# Shaping a minibinder against a plasmid stabilization protein

The target is a plasmid stabilization protein from Methanomicrobiales, or possibly one domain of it: MTYSIGFSKAGDRDISKLPADVTIRIIKALEKILDDPFVHIQKMKGDHAPPQYKIRVGEYRVILILDKSDNTLLVDGAGHRSTIYKRYGKG

The starting design is an 86-residue minibinder: SEEELEDALEFFLPFYRLVKNGKLKKPSNQRGIIKKFPPDDSVDKEKLRERVKKESNDPEALEIYDKFLLLADDIRKGLPVKDYFQ

Structure prediction before any mutation:
């Protein structure tokens, strides 16, 4: 099974606001996920459709949505752990 | 500067691998990410290109690098972005 990475409009906007070093670490983490996606990501709590996952990059979190129709891990948000979960429910 | 060159390289190599392997959807639409790292006047593009050649050991990386520069330039000019990848 092969997955691709995509970015939603909100995800692209969030990433553009992050420090450059964090963005580099996120891109590297995304590349690594594709080798073995479900070893490196955590499913978020709750019954979401489509399912929501997170990656930890230091103090930052990247929110992924799984689009099974397209085998795409869609980056829908990224931000500091203290604020990002407000958009997705309490973390 | 040398630090900016290293940052550009460190961004480009994973980006190149995602594009080469067809793992990045619509690379031309990644405007916020690309705008952050494209080479500008502060980065020696010839030196960066040589680093890409050396570090990737892959002729396809240079082809993708040249397309990346075109995309980055379009984004900086605010132009509609062409699909340079596939």
């Amino acid at each position: 099974m092969t997955y691709s990475i995509g970015f939603s409009k909100a995800g692209d906007r969030d990433i553009s606001k992050l420090p450059a070093d964090v963005t580099i670490r996120i891109i590297k983490a995304l590349e690594k996920i594709l080798d073995d996606p479900f070893v490196h990501i955590q499913k978020m709590k709750g019954d979401h459709a489509p399912p929501q996952y997170k990656i930890r990059v230091g103090e930052y979190r990247v929110i992924l949505i799984l689009d099974k129709s397209d085998n795409t891990l869609l980056v829908d948000g990224a931000g500091h752990r203290s604020t990002i979960y407000k958009r997705y429910g309490k973390g | 500067s040398e630090e900016e060159l290293e940052d550009a390289l460190e961004f480009f190599l994973p980006f190149y691998r995602l594009v080469k392997n067809g793992k990045l959807k619509k690379p031309s639409n990644q405007r916020g990410i690309i705008k952050k790292f494209p080479p500008d006047d502060s980065v020696d593009k010839e030196k960066l290109r040589e680093r890409v050649k050396k570090e990737s050991n892959d002729p396809e990386a240079l082809e993708i690098y040249d397309k990346f520069l075109l995309l980055a330039d379009d984004i900086r000019k605010g132009l509609p972005v062409k699909d340079y990848f596939q």

The target site combines a strand edge (S4 to F7) with a helical surface carrying nonpolar I24 and I27 and charged D12, K28 and E31. The binder lays its first helix against that surface, runs a loop along the strand, and places its second helix near target D12, S16 and T23.

All structures and binding effects here are computed predictions, so experiments might tell a different story. Each candidate mutates the parent sequence, meaning the best binder design so far.

## 1. L24R

Binder L24, in the loop, rests against target I5 and F7. What happens if it becomes arginine?

Result: The candidate ranks far worse, and the prediction cannot place it reliably on the target. A charged side chain probably fits poorly against this nonpolar patch.

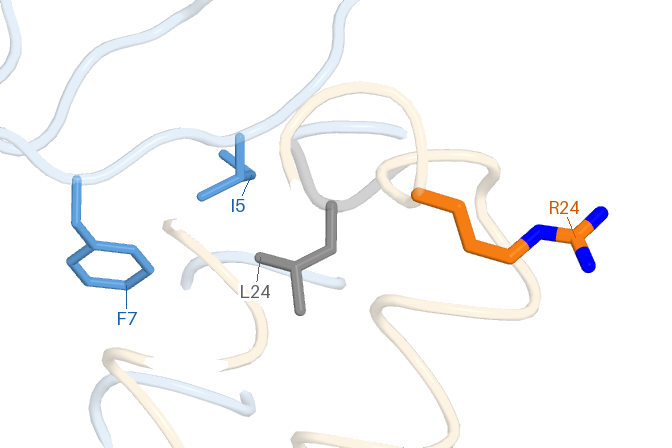
L24R, laid onto the parent's pose, with the old side chain gray, the new one orange, and target I5 and F7 blue. Only one of the repeated predictions is pictured each time, with dashes for its possible hydrogen bonds; the text counts only contacts that most of the models share.

## 2. K26R

Binder loop residue K26 makes no lasting contact with the target. Does exchanging it for arginine matter?

Result: K26R is predicted to boost binding and joins the parent sequence. The arginine has no consistent partner either. Elsewhere, binder I33 gains contacts with target D12 while binder E10 and K36 lose some, but these shifts offer no clear explanation.

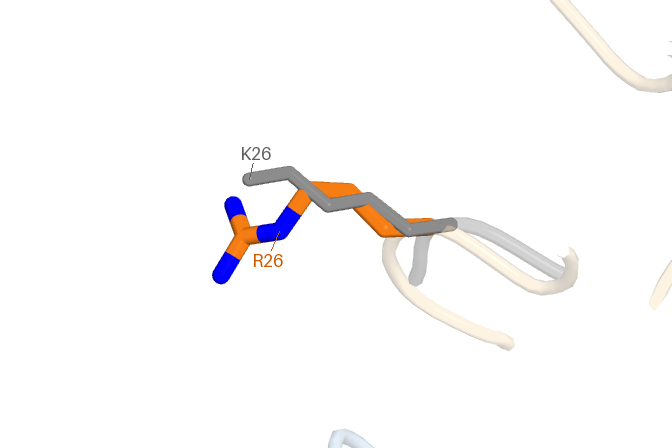
K26R, with no target residue near enough to draw.

## 3. K36N

In the second helix, binder K36 hydrogen-bonds to target T23 and the backbone of target S16 and L18. How does the shorter asparagine fare?

Result: It ranks about the same and is not kept. N36 only grazes target A20, so the lysine's bonds may add little net benefit, or contact changes elsewhere may compensate.

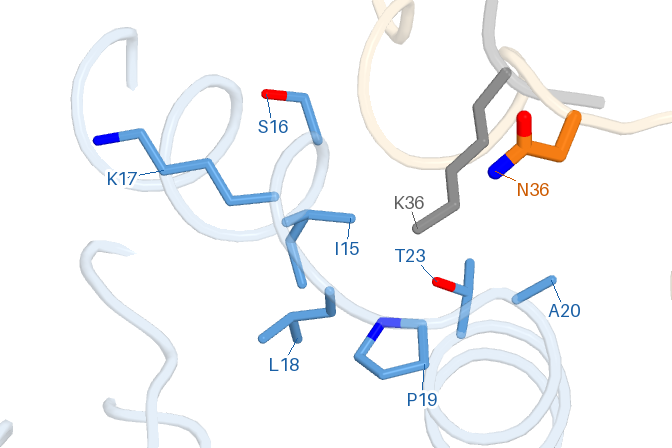
K36N beside target S16, L18, A20 and T23.

## 4. E10L

Binder E10, in the first helix, touches target I24 and forms a salt bridge with target K28. What does leucine do here?

Result: The candidate comes out behind in the prediction. L10 still meets target I24 but cannot form the salt bridge, suggesting that the negative charge is useful.

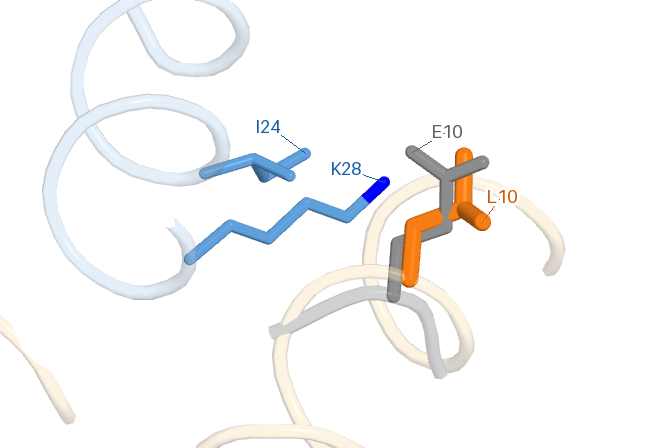
E10L with target I24 and K28.

## 5. K23I, K25L and R31N

Binder K23 and K25 make backbone hydrogen bonds with target I5. K23 also touches target L34, while K25 touches target S4 and pairs with target D70. In the second helix, binder R31 brushes target D12. What if all three change?

Result: Together they are predicted to diminish binding greatly. I23 lies against target I5 and L34, and N31 makes a backbone hydrogen bond to target D12, but L25 loses its hold. Losing the strand pairing and salt bridge is a plausible cause, though no single mutation can be blamed.

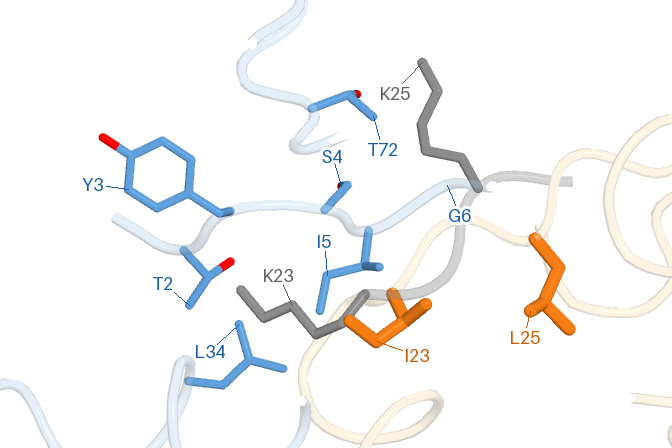
K23I and K25L near target S4, I5, G6 and L34.

## 6. P14Y

Binder P14 sits in the first helix against target I27 and K28. How does tyrosine compare?

Result: It ranks far worse. Y14 contacts target K28 and E31 but misses target I27, and binder R17 stops packing against target E31. The large ring probably disturbs how the helix seats.

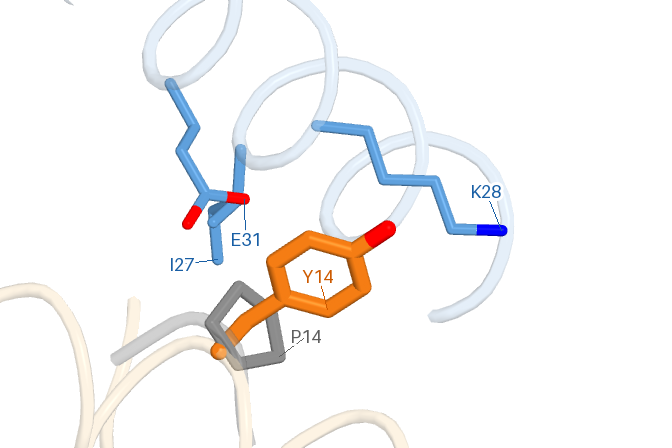
P14Y with target I27, K28 and E31.

## 7. R17K

Further along that helix, binder R17 leans on target E31 and forms a salt bridge with it. What follows from switching to lysine?

Result: The mutation is predicted to diminish binding. K17 still touches target E31, but the salt bridge disappears. Arginine's longer reach and broad charged group likely suit this gap better.

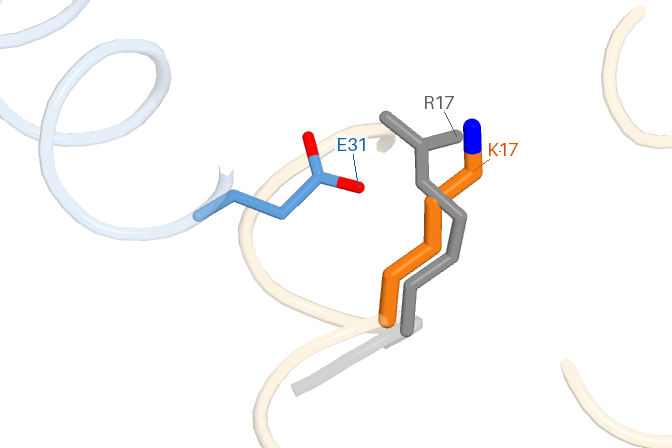
R17K facing target E31.

## 8. F37Y

Binder F37, just past the second helix, lies on target A20, T23 and I24. What does adding a hydroxyl group do?

Result: Tyrosine comes out behind in the prediction. It hydrogen-bonds to the backbone of target A20 but gives up the ring's packing, apparently a poor trade.

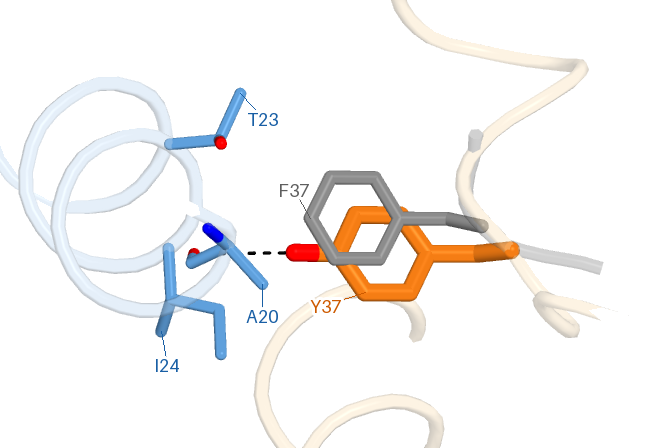
F37Y with target A20, T23 and I24.

## 9. F11L

Binder F11, in the first helix, contacts target I27. What happens with the smaller leucine?

Result: The candidate ranks better, so F11L joins K26R in the parent sequence. L11 meets target I24, while binder I33 now reaches target I27 and binder K35 reaches target S16. Some other contacts are lost, but the smaller nonpolar side chain may let both helices settle more favorably.

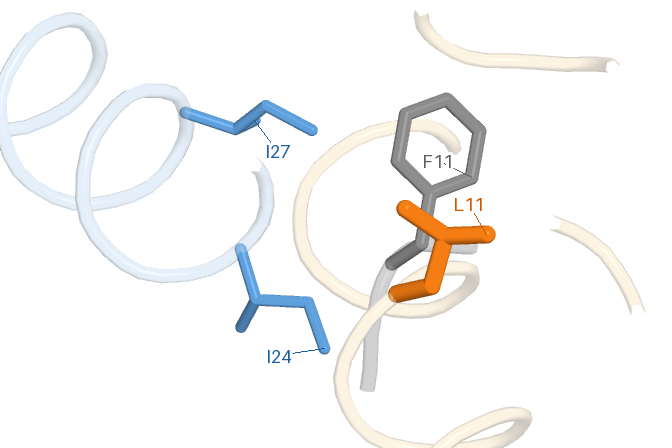
F11L with target I24 and I27.

## 10. E10D

Binder E10 still touches target I24 and pairs with target K28. Does shortening it to aspartate change anything?

Result: The two come out level in the prediction, and glutamate stays. D10 preserves both interactions and also nestles against target K28, consistent with charge mattering more than length.

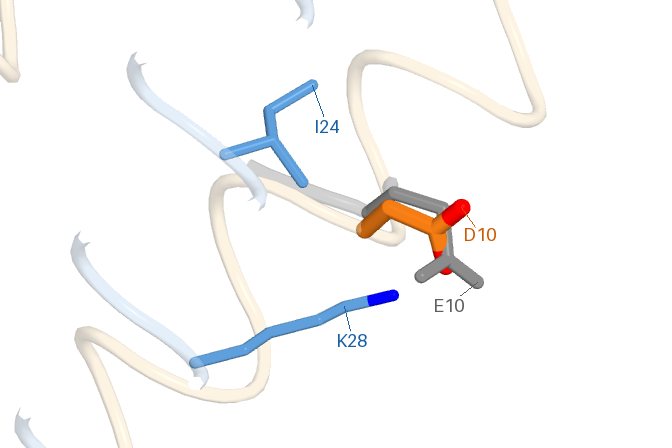
E10D with target I24 and K28.

## 11. V81I

Binder V81 lies in a loop near the chain's end, without a regular target partner. What is the effect of isoleucine?

Result: Predicted binding is essentially unchanged, and the mutation is dropped. I81 does not engage the target either, which probably explains why.

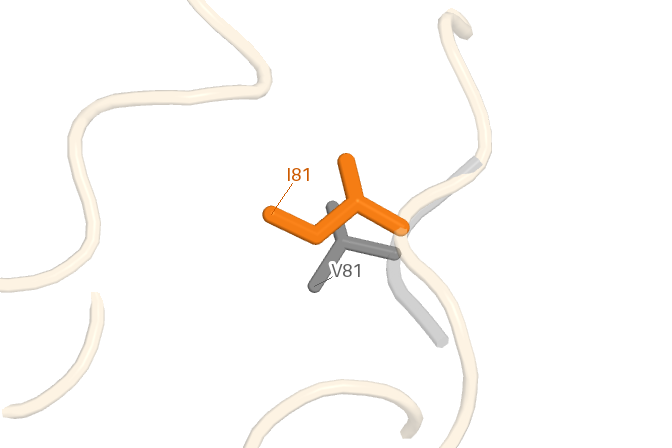
V81I, with no target residue within drawing range.

## 12. K35L

Binder K35, in the second helix, touches target S16. How does uncharged leucine perform?

Result: It ranks about the same, leaving the parent sequence in place. L35 has no persistent target contact, so the lysine's contact seems dispensable.

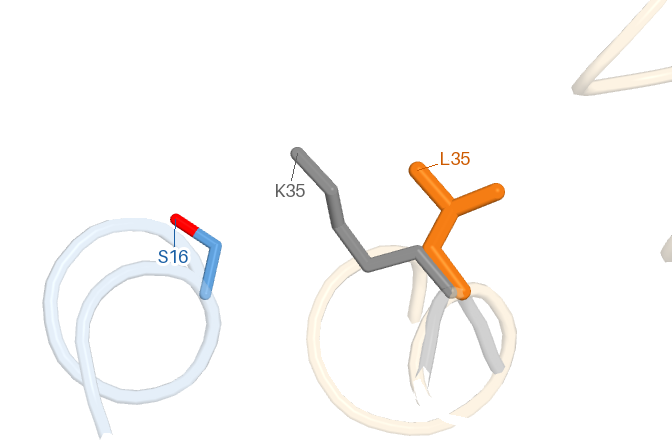
K35L near target S16.

## 13. D7G

Binder D7, in the first helix, only skims target I24. What if glycine removes its side chain?

Result: The prediction barely separates the two, and aspartate stays. G7 remains marginally in touch with target I24, while binder K25 loses contact with target T72. Position 7 appears peripheral.

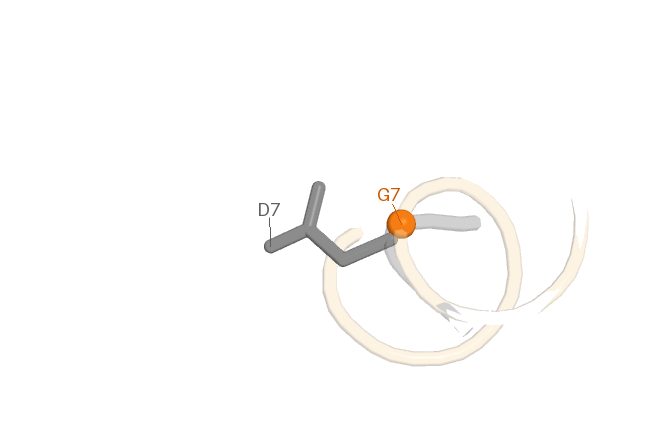
D7G, with no target residue close enough to show.

## 14. E2D, E4K and E10D

In the first helix, binder E2 and E4 have no stable target contacts, while E10 meets target I24 and K28. What do these three mutations do together?

Result: The candidate comes out ahead in the prediction, and all three enter the parent sequence. D10 keeps the salt bridge and shifts its packing from target I24 to K28, while D2 and K4 remain unengaged. E10D alone made little difference, so the other mutations, or the combination, presumably matter. Reduced negative charge on the helix is one possibility, but the contacts do not settle it.

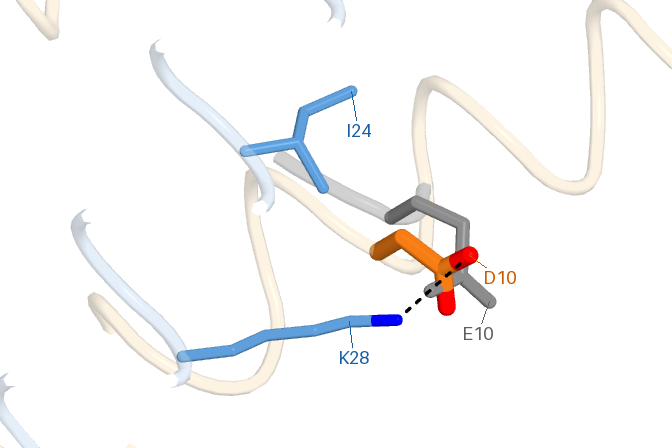
E10D, one of the three mutations, with target I24 and K28.

## 15. L18M

Binder L18, in the first helix, rests on target E31. How does flexible methionine compare?

Result: It ranks about level and is not adopted. M18 spreads across target I27, E31 and L34, a reminder that broader contact need not mean stronger predicted binding.

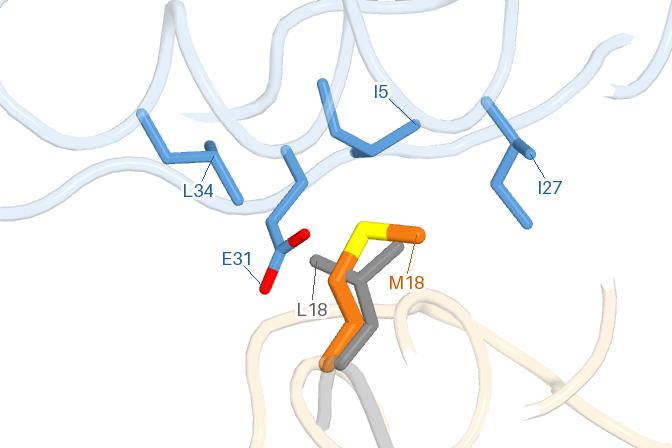
L18M with target I5, I27, E31 and L34.

## 16. L11A, L18I and R31K

Binder L11 touches target I24, binder L18 touches target E31, and binder R31 makes a backbone hydrogen bond to target D12. What comes of mutating them together?

Result: The combination is predicted to diminish binding sharply. Each position keeps its partner and I18 adds target L34, yet binder K25 stops packing against target I5 and G6. Alanine may underfill its space, or branched isoleucine may shift the nearby loop, but their effects cannot be separated.

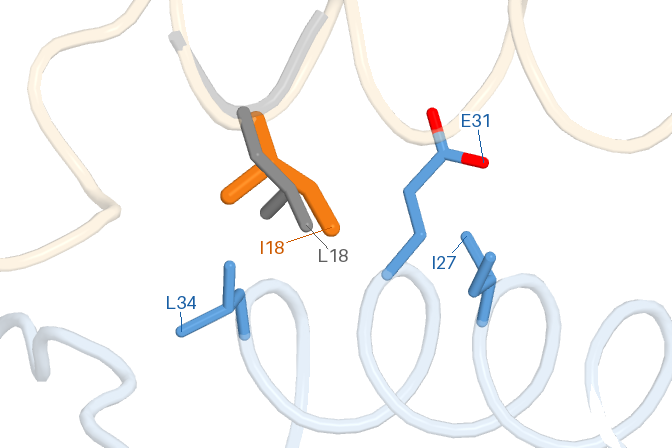
L18I with target I27, E31 and L34.

## 17. I33Y

Binder I33, in the second helix, contacts target F7 and I27. What happens when it becomes tyrosine?

Result: Predicted binding stays about the same, and isoleucine remains. Y33 keeps target I27 and exchanges target F7 for T23, suggesting room for a larger side chain without a clear benefit.

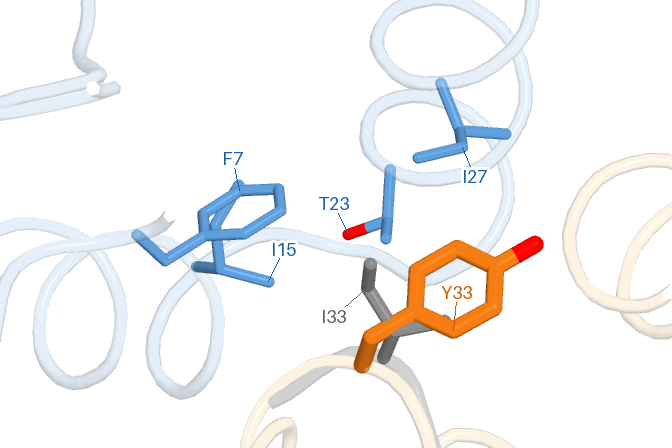
I33Y with target F7, I15, T23 and I27.

## The final design

The best design is candidate 14, which carries E2D, E4K, E10D, F11L and K26R. It ranks far better than the start, and its interface is predicted with confidence.

Final sequence: SDEKLEDALDLFLPFYRLVKNGKLKRPSNQRGIIKKFPPDDSVDKEKLRERVKKESNDPEALEIYDKFLLLADDIRKGLPVKDYFQ

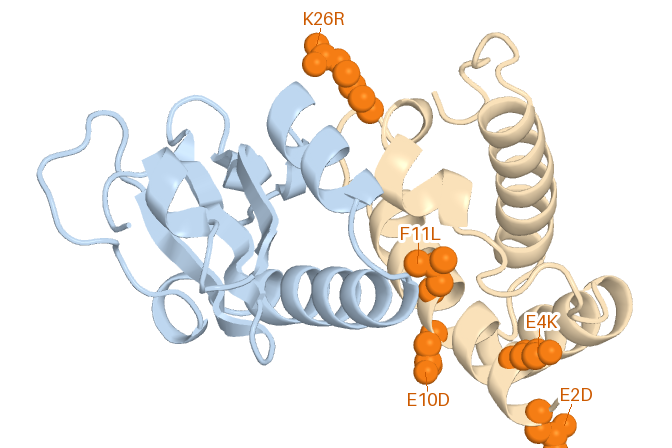
The final complex, with the target pale blue, the binder pale orange, and side chains that differ from the start as orange spheres.

## What this target wants from a binder

Along the target strand, the predictions favor a binder loop whose K23 and K25 pair with the backbone of target I5, with K25 also reaching target D70. Between them, nonpolar L24 covers target I5 and F7, and arginine there is strongly disfavored.

On the binder's first helix, they favor an acidic residue at 10 opposite target K28, leucine over phenylalanine at 11, compact proline over tyrosine at 14, and arginine over lysine at 17 opposite target E31. Leucine or methionine serves at 18.

The binder's second helix is more forgiving, accepting isoleucine or tyrosine at 33 and replacement of either lysine at 35 or 36. Just beyond it, phenylalanine is preferred to tyrosine at 37. Overall, the predictions argue against breaking the strand pairing, giving up the salt bridges, or trading nonpolar packing for a lone hydrogen bond.